Mutations in a minibinder designed against a Prevotellaceae DUF4398 domain-containing protein

The target was a DUF4398 domain-containing protein from Prevotellaceae.

Target sequence: MKHLVVILLFPMFNLAINAQTSSFYVRQAQSYQREAAYYLRQAESYQREADYYNIQTQNNLRDAEYYVRQKKYDRAKIYQDRARNMADKALVYSHKAVKARDRAADYTKKANAMLSK

Starting binder sequence: DDDDEDKDELIEELSALEIRFNLAVFKARRLKNKAKRQGNRELAEKLQAVIDALKAQARRAGEIIEEAEDDD

The two are predicted to dock like this:
């Protein structure tokens, strides 16, 4: 009777330790998931800026094309210069969005690694 | 004379811009392929949208160059 109780209590004690360890890894995973969510929101904000400047790039190229058709090349140059400036800004924000999504993916990997323990 | 100089400068600037867009497409494709290898499907899809937008911009710049050259 006593040896059976001791034999059964040892597996139950190990199960309790494993449950406590799993809870720690779940809490760590949740922290990494919050970091991933933060960087995804940041990426979405940068992407909205990039989208705005991409629209402005296209608008200015359309205006440059309109003045080229009228052979007003001095006026078309103004809109081409504006389009270049807007494209530069769009590329900066696109790069920032990609970097933020990469960081979010890194935190998602860390969360998944914790959950697989 | 001044019009010809303005046209030539515009074509040069648009050619530089078209090259810049095509270079950005090349870089975005490398990043898309990396995202696919890492299993990041969402980033790969967002990068494809970026590629499509850049290709449209490069095409528009090329069309303006052709329009300017056709006035001769």
């Amino acid at each position: 009777m006593k040896h059976l109780v001791v034999i059964l209590l040892f597996p139950m004690f190990n199960l309790a330790i494993n449950a406590q360890t799993s809870s720690f890894y779940v809490r760590q995973a949740q922290s990494y998931q919050r970091e991933a969510a933060y960087y995804l929101r940041q990426a979405e904000s940068y992407q909205r800026e990039a989208d705005y400047y991409n629209i402005q790039t296209q608008n200015n190229l359309r205006d440059a094309e309109y003045y080229v058709r009228q052979k007003k090349y001095d006026r078309a140059k103004i809109y081409q210069d504006r389009a270049r400036n807007m494209a530069d800004k769009a590329l900066v924000y696109s790069h920032k969005a990609v970097k933020a999504r990469d960081r979010a993916a890194d935190y998602t990997k860390k969360a998944n690694a914790m959950l697989s323990k | 004379d001044d019009d010809d100089e303005d046209k030539d400068e515009l074509i040069e600037e648009l050619s530089a811009l078209e090259i810049r867009f095509n270079l950005a497409v090349f870089k975005a494709r490398r990043l898309k392929n990396k995202a696919k290898r890492q299993g990041n499907r969402e980033l790969a899809e967002k990068l494809q949208a970026v590629i499509d937008a850049l290709k449209a911009q490069a095409r528009r710049a090329g069309e303006i160059i052709e329009e300017a050259e056709d006035d001769d």

All structures and binding effects described here were predicted by computation, and none was measured.

In trial 1, the binder received R20Y in its first helix, where the arginine had formed a salt bridge with target D88. The mutation was predicted to be advantageous, and this design became the parent. Y20 hydrogen-bonded to D88 and lay against target R84 and L91, while binder A24 also came to touch L91. The ring probably added buried surface, and its hydroxyl preserved a polar link to the aspartate.

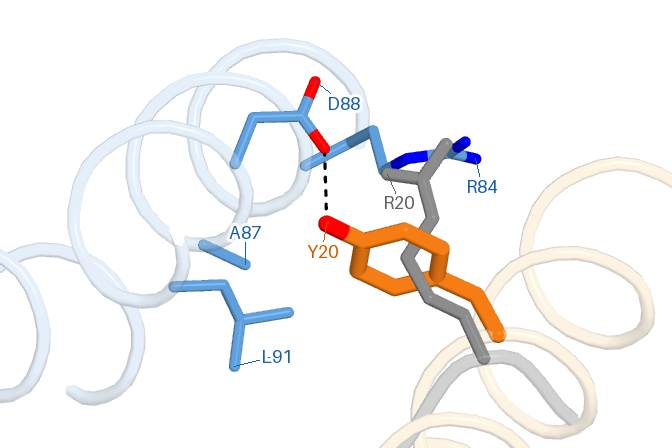
R20Y with target R84, A87, D88 and L91, showing the old side chain in gray, the new one in orange and the target residues in blue. Each close-up shows one of several predicted models, with close polar atoms joined by dashes; the discussion ignores those that don't recur across predictions.

Trial 2 introduced E9Y in the first helix, replacing a glutamate that rested against target K77 in a salt bridge. The variant ranked lower than the parent. Y9 found no lasting partner on the target, and binder D6 lost contact with target D74. Removing a charge pair and gaining nothing in return was the likely cost.

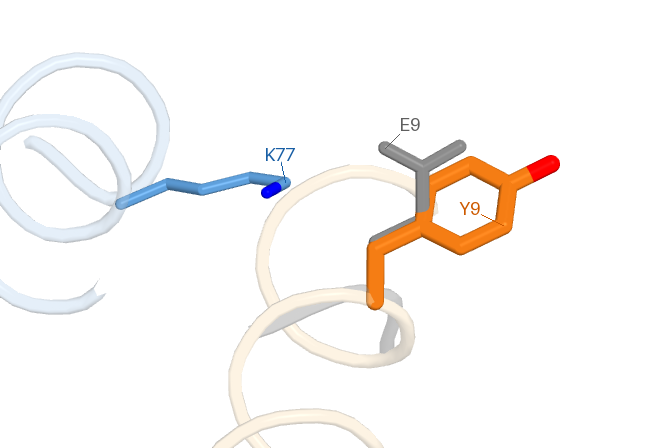
E9Y with target K77.

Trial 3, Y20E, removed the tyrosine that touched target R84, D88 and L91. Predicted binding was weaker. E20 only grazed R84, and binder A24 no longer met L91. Glutamate lacks the ring's broad surface, and its charge may have been unwelcome near D88.

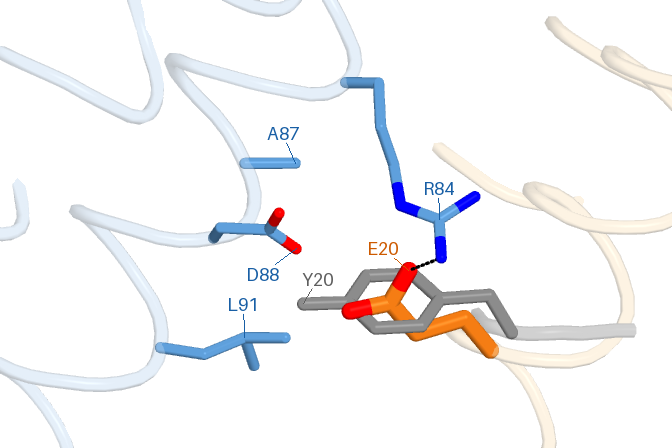
Y20E with target R84, A87, D88 and L91.

In trial 4, E9D shortened the acidic side chain paired with target K77. The change was predicted to be neutral and was not retained. D9 kept both the contact and the salt bridge, suggesting that charge mattered more here than length.

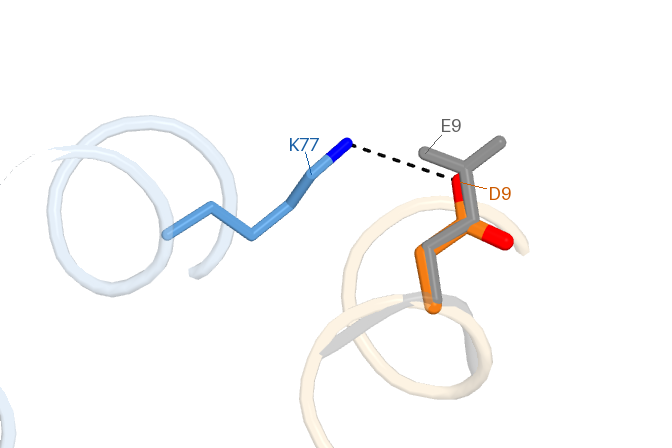
E9D with target K77.

Trial 5 made D71E at the end of the second helix, where the aspartate touched K71 in a target loop and hydrogen-bonded to target Y73. The variant ranked about level with the parent, which was kept. E71 still met K71 but lost the hydrogen bond, which apparently contributed little at this edge of the interface.

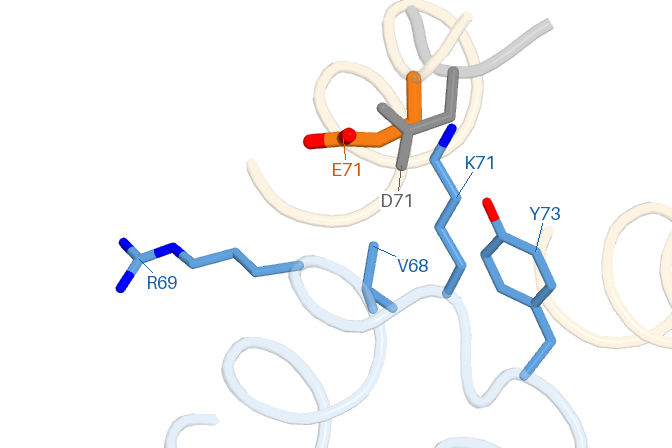
D71E with target V68, R69, K71 and Y73.

In trial 6, L14I replaced a first-helix leucine that lay against target Q80. This design scored below the parent. I14 still touched Q80, and binder E13 gained a salt bridge with target K77, but binder D6 and I64 parted from target Y73 and V68, respectively. Branching closer to the backbone may have altered how the two binder helices sat on the target.

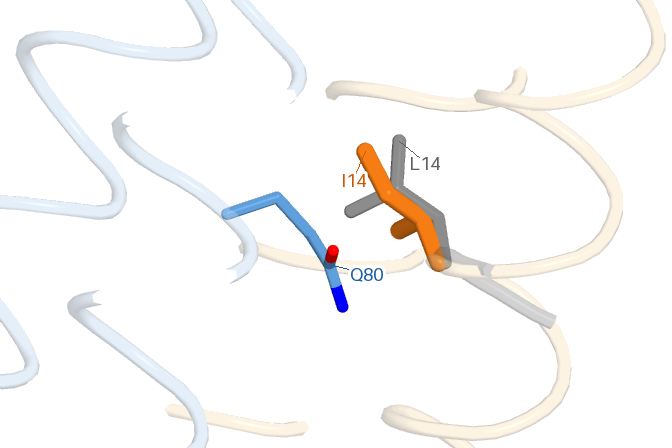
L14I with target Q80.

Trial 7 tested E13D, at a first-helix position that only brushed target K77 and Q80. It was predicted to be tolerated, without a gain, and the parent stayed the same. D13 lay near the like-charged target D81 at no evident cost, perhaps because the position was peripheral.

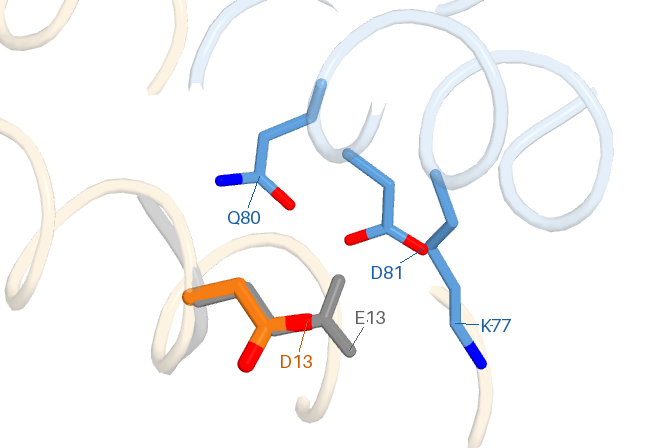
E13D with target K77, Q80 and D81.

Trial 8 placed A53T in the second helix, where the alanine made no consistent contact with the target. The mutation was predicted to be beneficial, and the design carrying R20Y and A53T became the parent. T53 reached target N54, which was also the hydrogen-bond partner of binder Q57. The somewhat larger side chain probably filled space that alanine had left open.

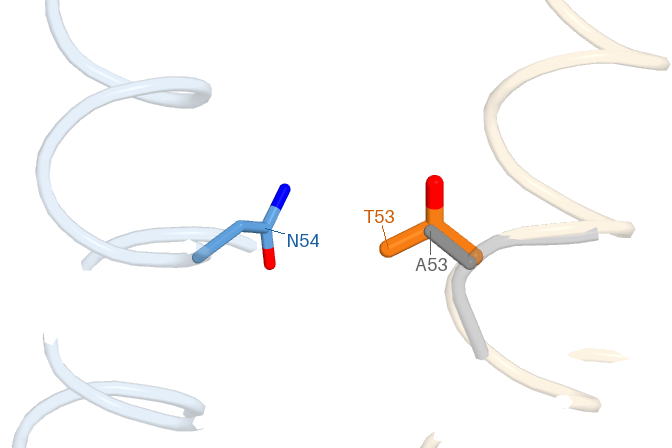
A53T with target N54.

In trial 9, L10F enlarged a first-helix residue nestled among target Y73, A76, K77 and Q80. Predicted binding was essentially unchanged, and leucine was retained. F10 kept all of these neighbors and reached target V68, while binder I64 and E67 lost touch with V68. Among other adjustments, binder E13 formed a salt bridge with K77. The ring seemed to take over surface from other binder residues, so gains and losses may have canceled.

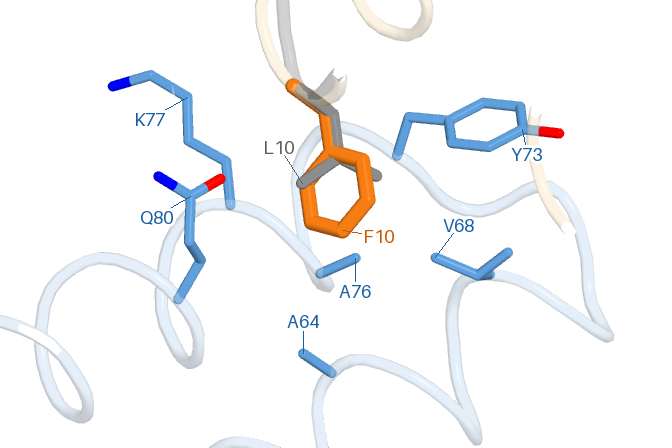
L10F with target A64, V68, Y73, A76, K77 and Q80.

Trial 10, L14E, put an acidic residue in place of the leucine next to target Q80. The mutation was predicted to be severely damaging. The binder could not be placed reliably on the target, so no new contacts could be assigned. One plausible cause was the cost of burying a charge where a nonpolar side chain had fitted.

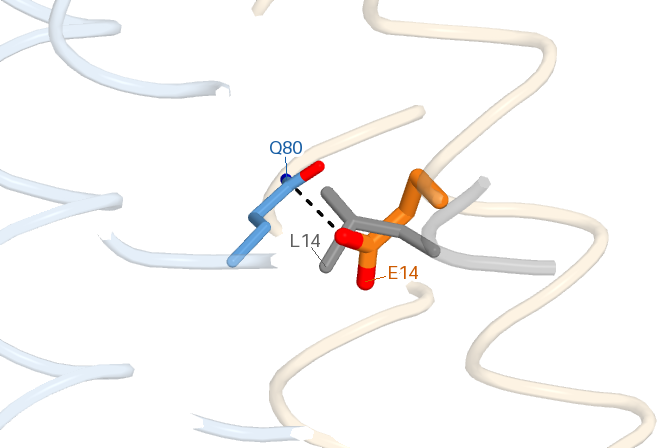
L14E with target Q80.

Trial 11 applied E9D to the parent that now contained T53, again altering the salt-bridge partner of target K77. The two designs ranked about equally, and the mutation was not carried forward. D9 maintained the bridge, and binder E13 came against target Q80. As in trial 4, either acidic residue appeared sufficient.

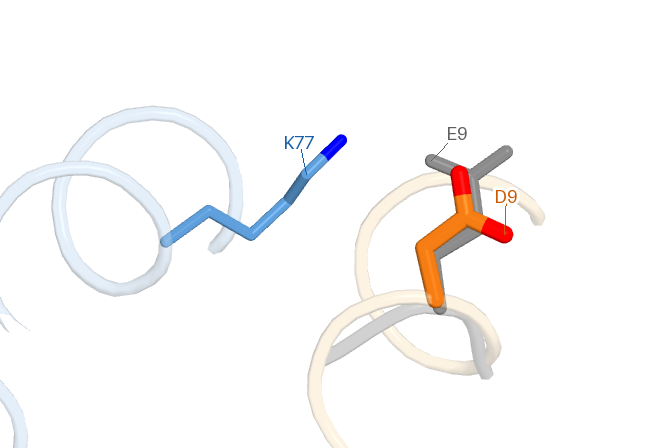
E9D with target K77.

In trial 12, L17S replaced the first-helix leucine that rested on target R84. The variant ranked far lower. S17 hydrogen-bonded to target Q80 instead, and binder E13 formed a salt bridge with R84. Meanwhile, binder L10, Y20 and K46 lost their packing against target Q80, L91 and R101, respectively. Serine was probably too small to cover the aliphatic part of the arginine, and the new polar bonds did not compensate.

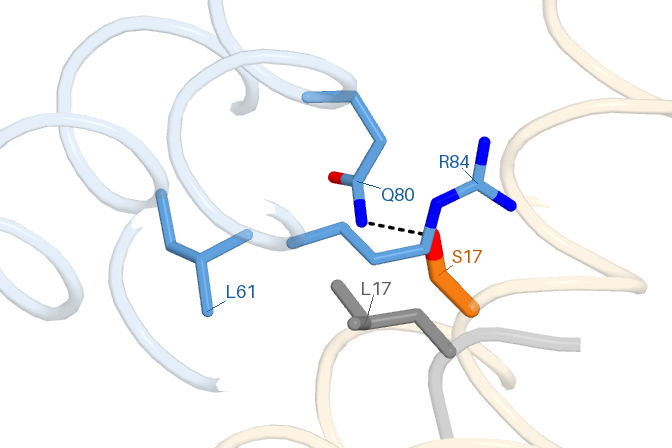
L17S with target L61, Q80 and R84.

Trial 13 introduced L10Q where the leucine contacted target Y73, A76, K77 and Q80. Predicted binding was much weaker. Q10 kept Y73 and hydrogen-bonded to Q80 but left A76 and K77, and the binder shifted on the target, breaking the salt bridge between its E9 and K77. Since phenylalanine had been tolerated, this site appeared to depend more on hydrophobicity than on exact shape.

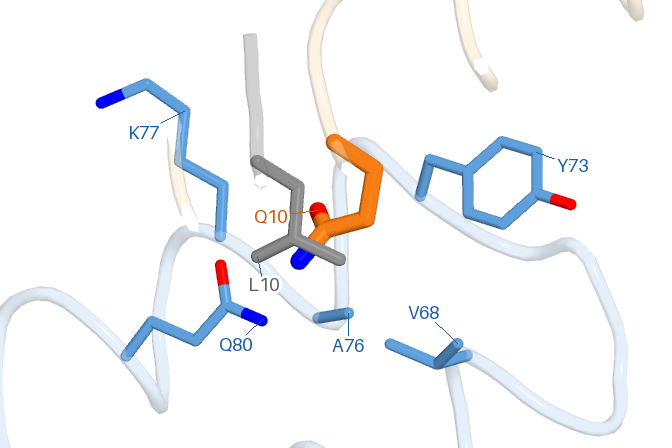
L10Q with target V68, Y73, A76, K77 and Q80.

In trial 14, I64L changed a second-helix residue that lay across target L61, E65 and V68. The design scored far below the parent. L64 retained E65 and V68 but missed L61. Binder Y20 drew closer to target D88, whereas binder D6 and L10 lost target Y73 and Q80, respectively. Because the two side chains are isomers, the penalty probably arose from shape and its effect on the surrounding fit.

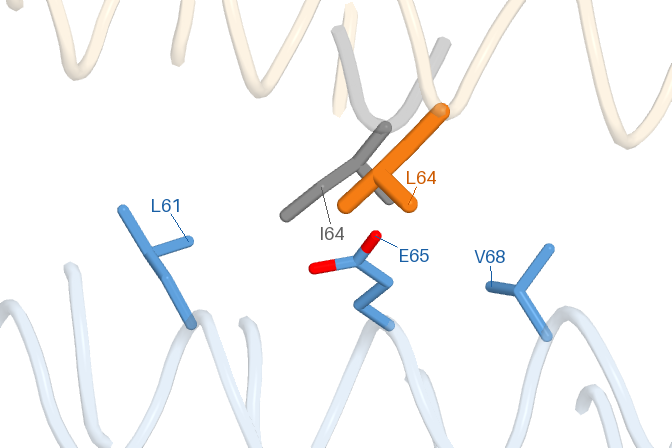
I64L with target L61, E65 and V68.

Trial 15 made I64H at the same position facing target L61, E65 and V68. The substitution was predicted to be strongly deleterious. No dependable binding arrangement emerged. A flat, polar imidazole was presumably a poor match for the leucine and valine that isoleucine had spanned.

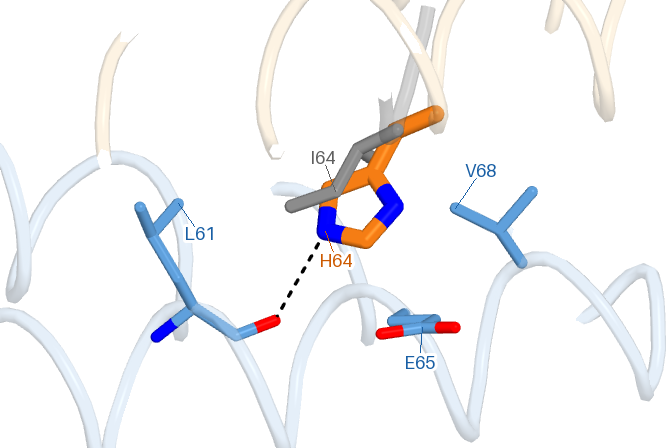
I64H with target L61, E65 and V68.

Trial 16 tested V50I in the second helix, where the valine made only glancing contact with target S94. The effect was predicted to be neutral, and the parent was kept. I50 skimmed S94 and target V98, and the added carbon apparently buried too little surface to matter.

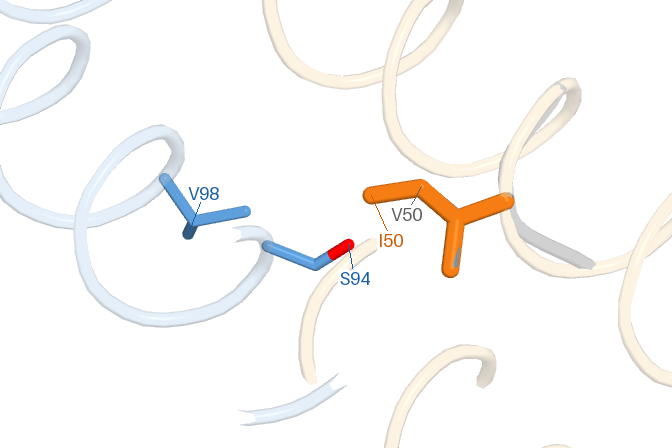
V50I with target S94 and V98.

In trial 17, Q57S shortened a second-helix residue that hydrogen-bonded to target N54 and leaned on target T57. The variant ranked much lower. S57 bonded to target Q58 instead. Far along the interface, binder D6 lost target Y73 and D74 and binder E9 lost its packing against target K77, although binder E13 and L17 gained contacts around target Q80. Glutamine's reach may have helped hold the whole binder in register.

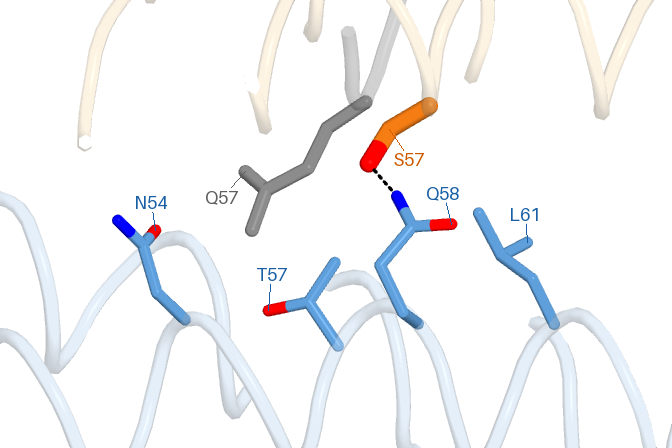
Q57S with target N54, T57, Q58 and L61.

Trial 18, L14F, substituted an aromatic ring for the leucine beside target Q80. It was predicted to be highly damaging. F14 touched target L61 and A64 as well as Q80, but binder L10 lost Q80 and binder D6 lost target D74. The ring may have crowded the interface and displaced its neighbors. Together with the isoleucine and glutamate results, this suggested a close requirement for leucine's shape and nonpolar character.

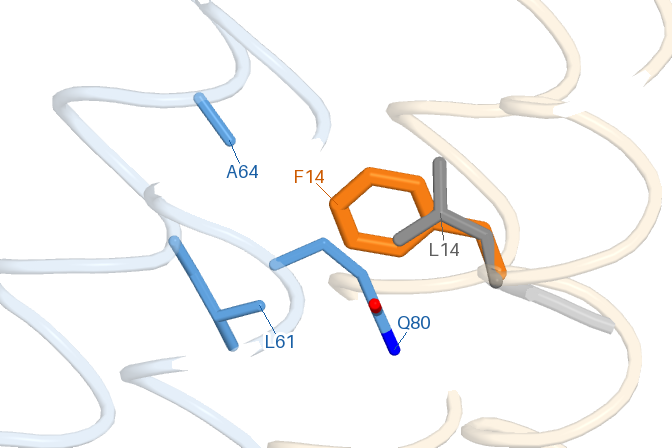
L14F with target L61, A64 and Q80.

The best design overall was that of trial 8, carrying R20Y and A53T. It ranked far higher than the starting binder, and its interface was predicted with confidence.

Final binder sequence: DDDDEDKDELIEELSALEIYFNLAVFKARRLKNKAKRQGNRELAEKLQAVIDTLKAQARRAGEIIEEAEDDD

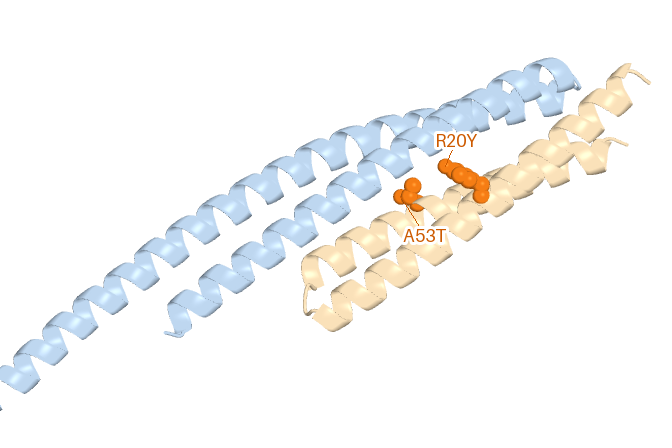
The final complex, with the target in pale blue, the binder in pale orange and the side chains that differ from the start as orange spheres.

Taken together, the predictions favored a binder with closely fitted hydrophobic side chains along the target's helices. Binder position 10 accepted leucine or phenylalanine against target Y73, A76, K77 and Q80. The tested alternatives all fell short of L14 at target Q80, L17 at target R84, and I64 across target L61, E65 and V68. Tyrosine was preferred at position 20, where it could cover target R84 and L91 while hydrogen-bonding to D88. Near target N54, the predictions favored binder T53 and the long polar side chain of Q57, and opposite target K77 they favored either acidic residue at position 9. Binder positions 13, 50 and 71 tolerated conservative changes without benefit. The changes to avoid, on these predictions, were polar or charged residues at 10, 14, 17 and 64, even isomeric swaps at 14 and 64, extra bulk at 14, glutamate at 20, a short side chain at 57 and loss of the negative charge at 9.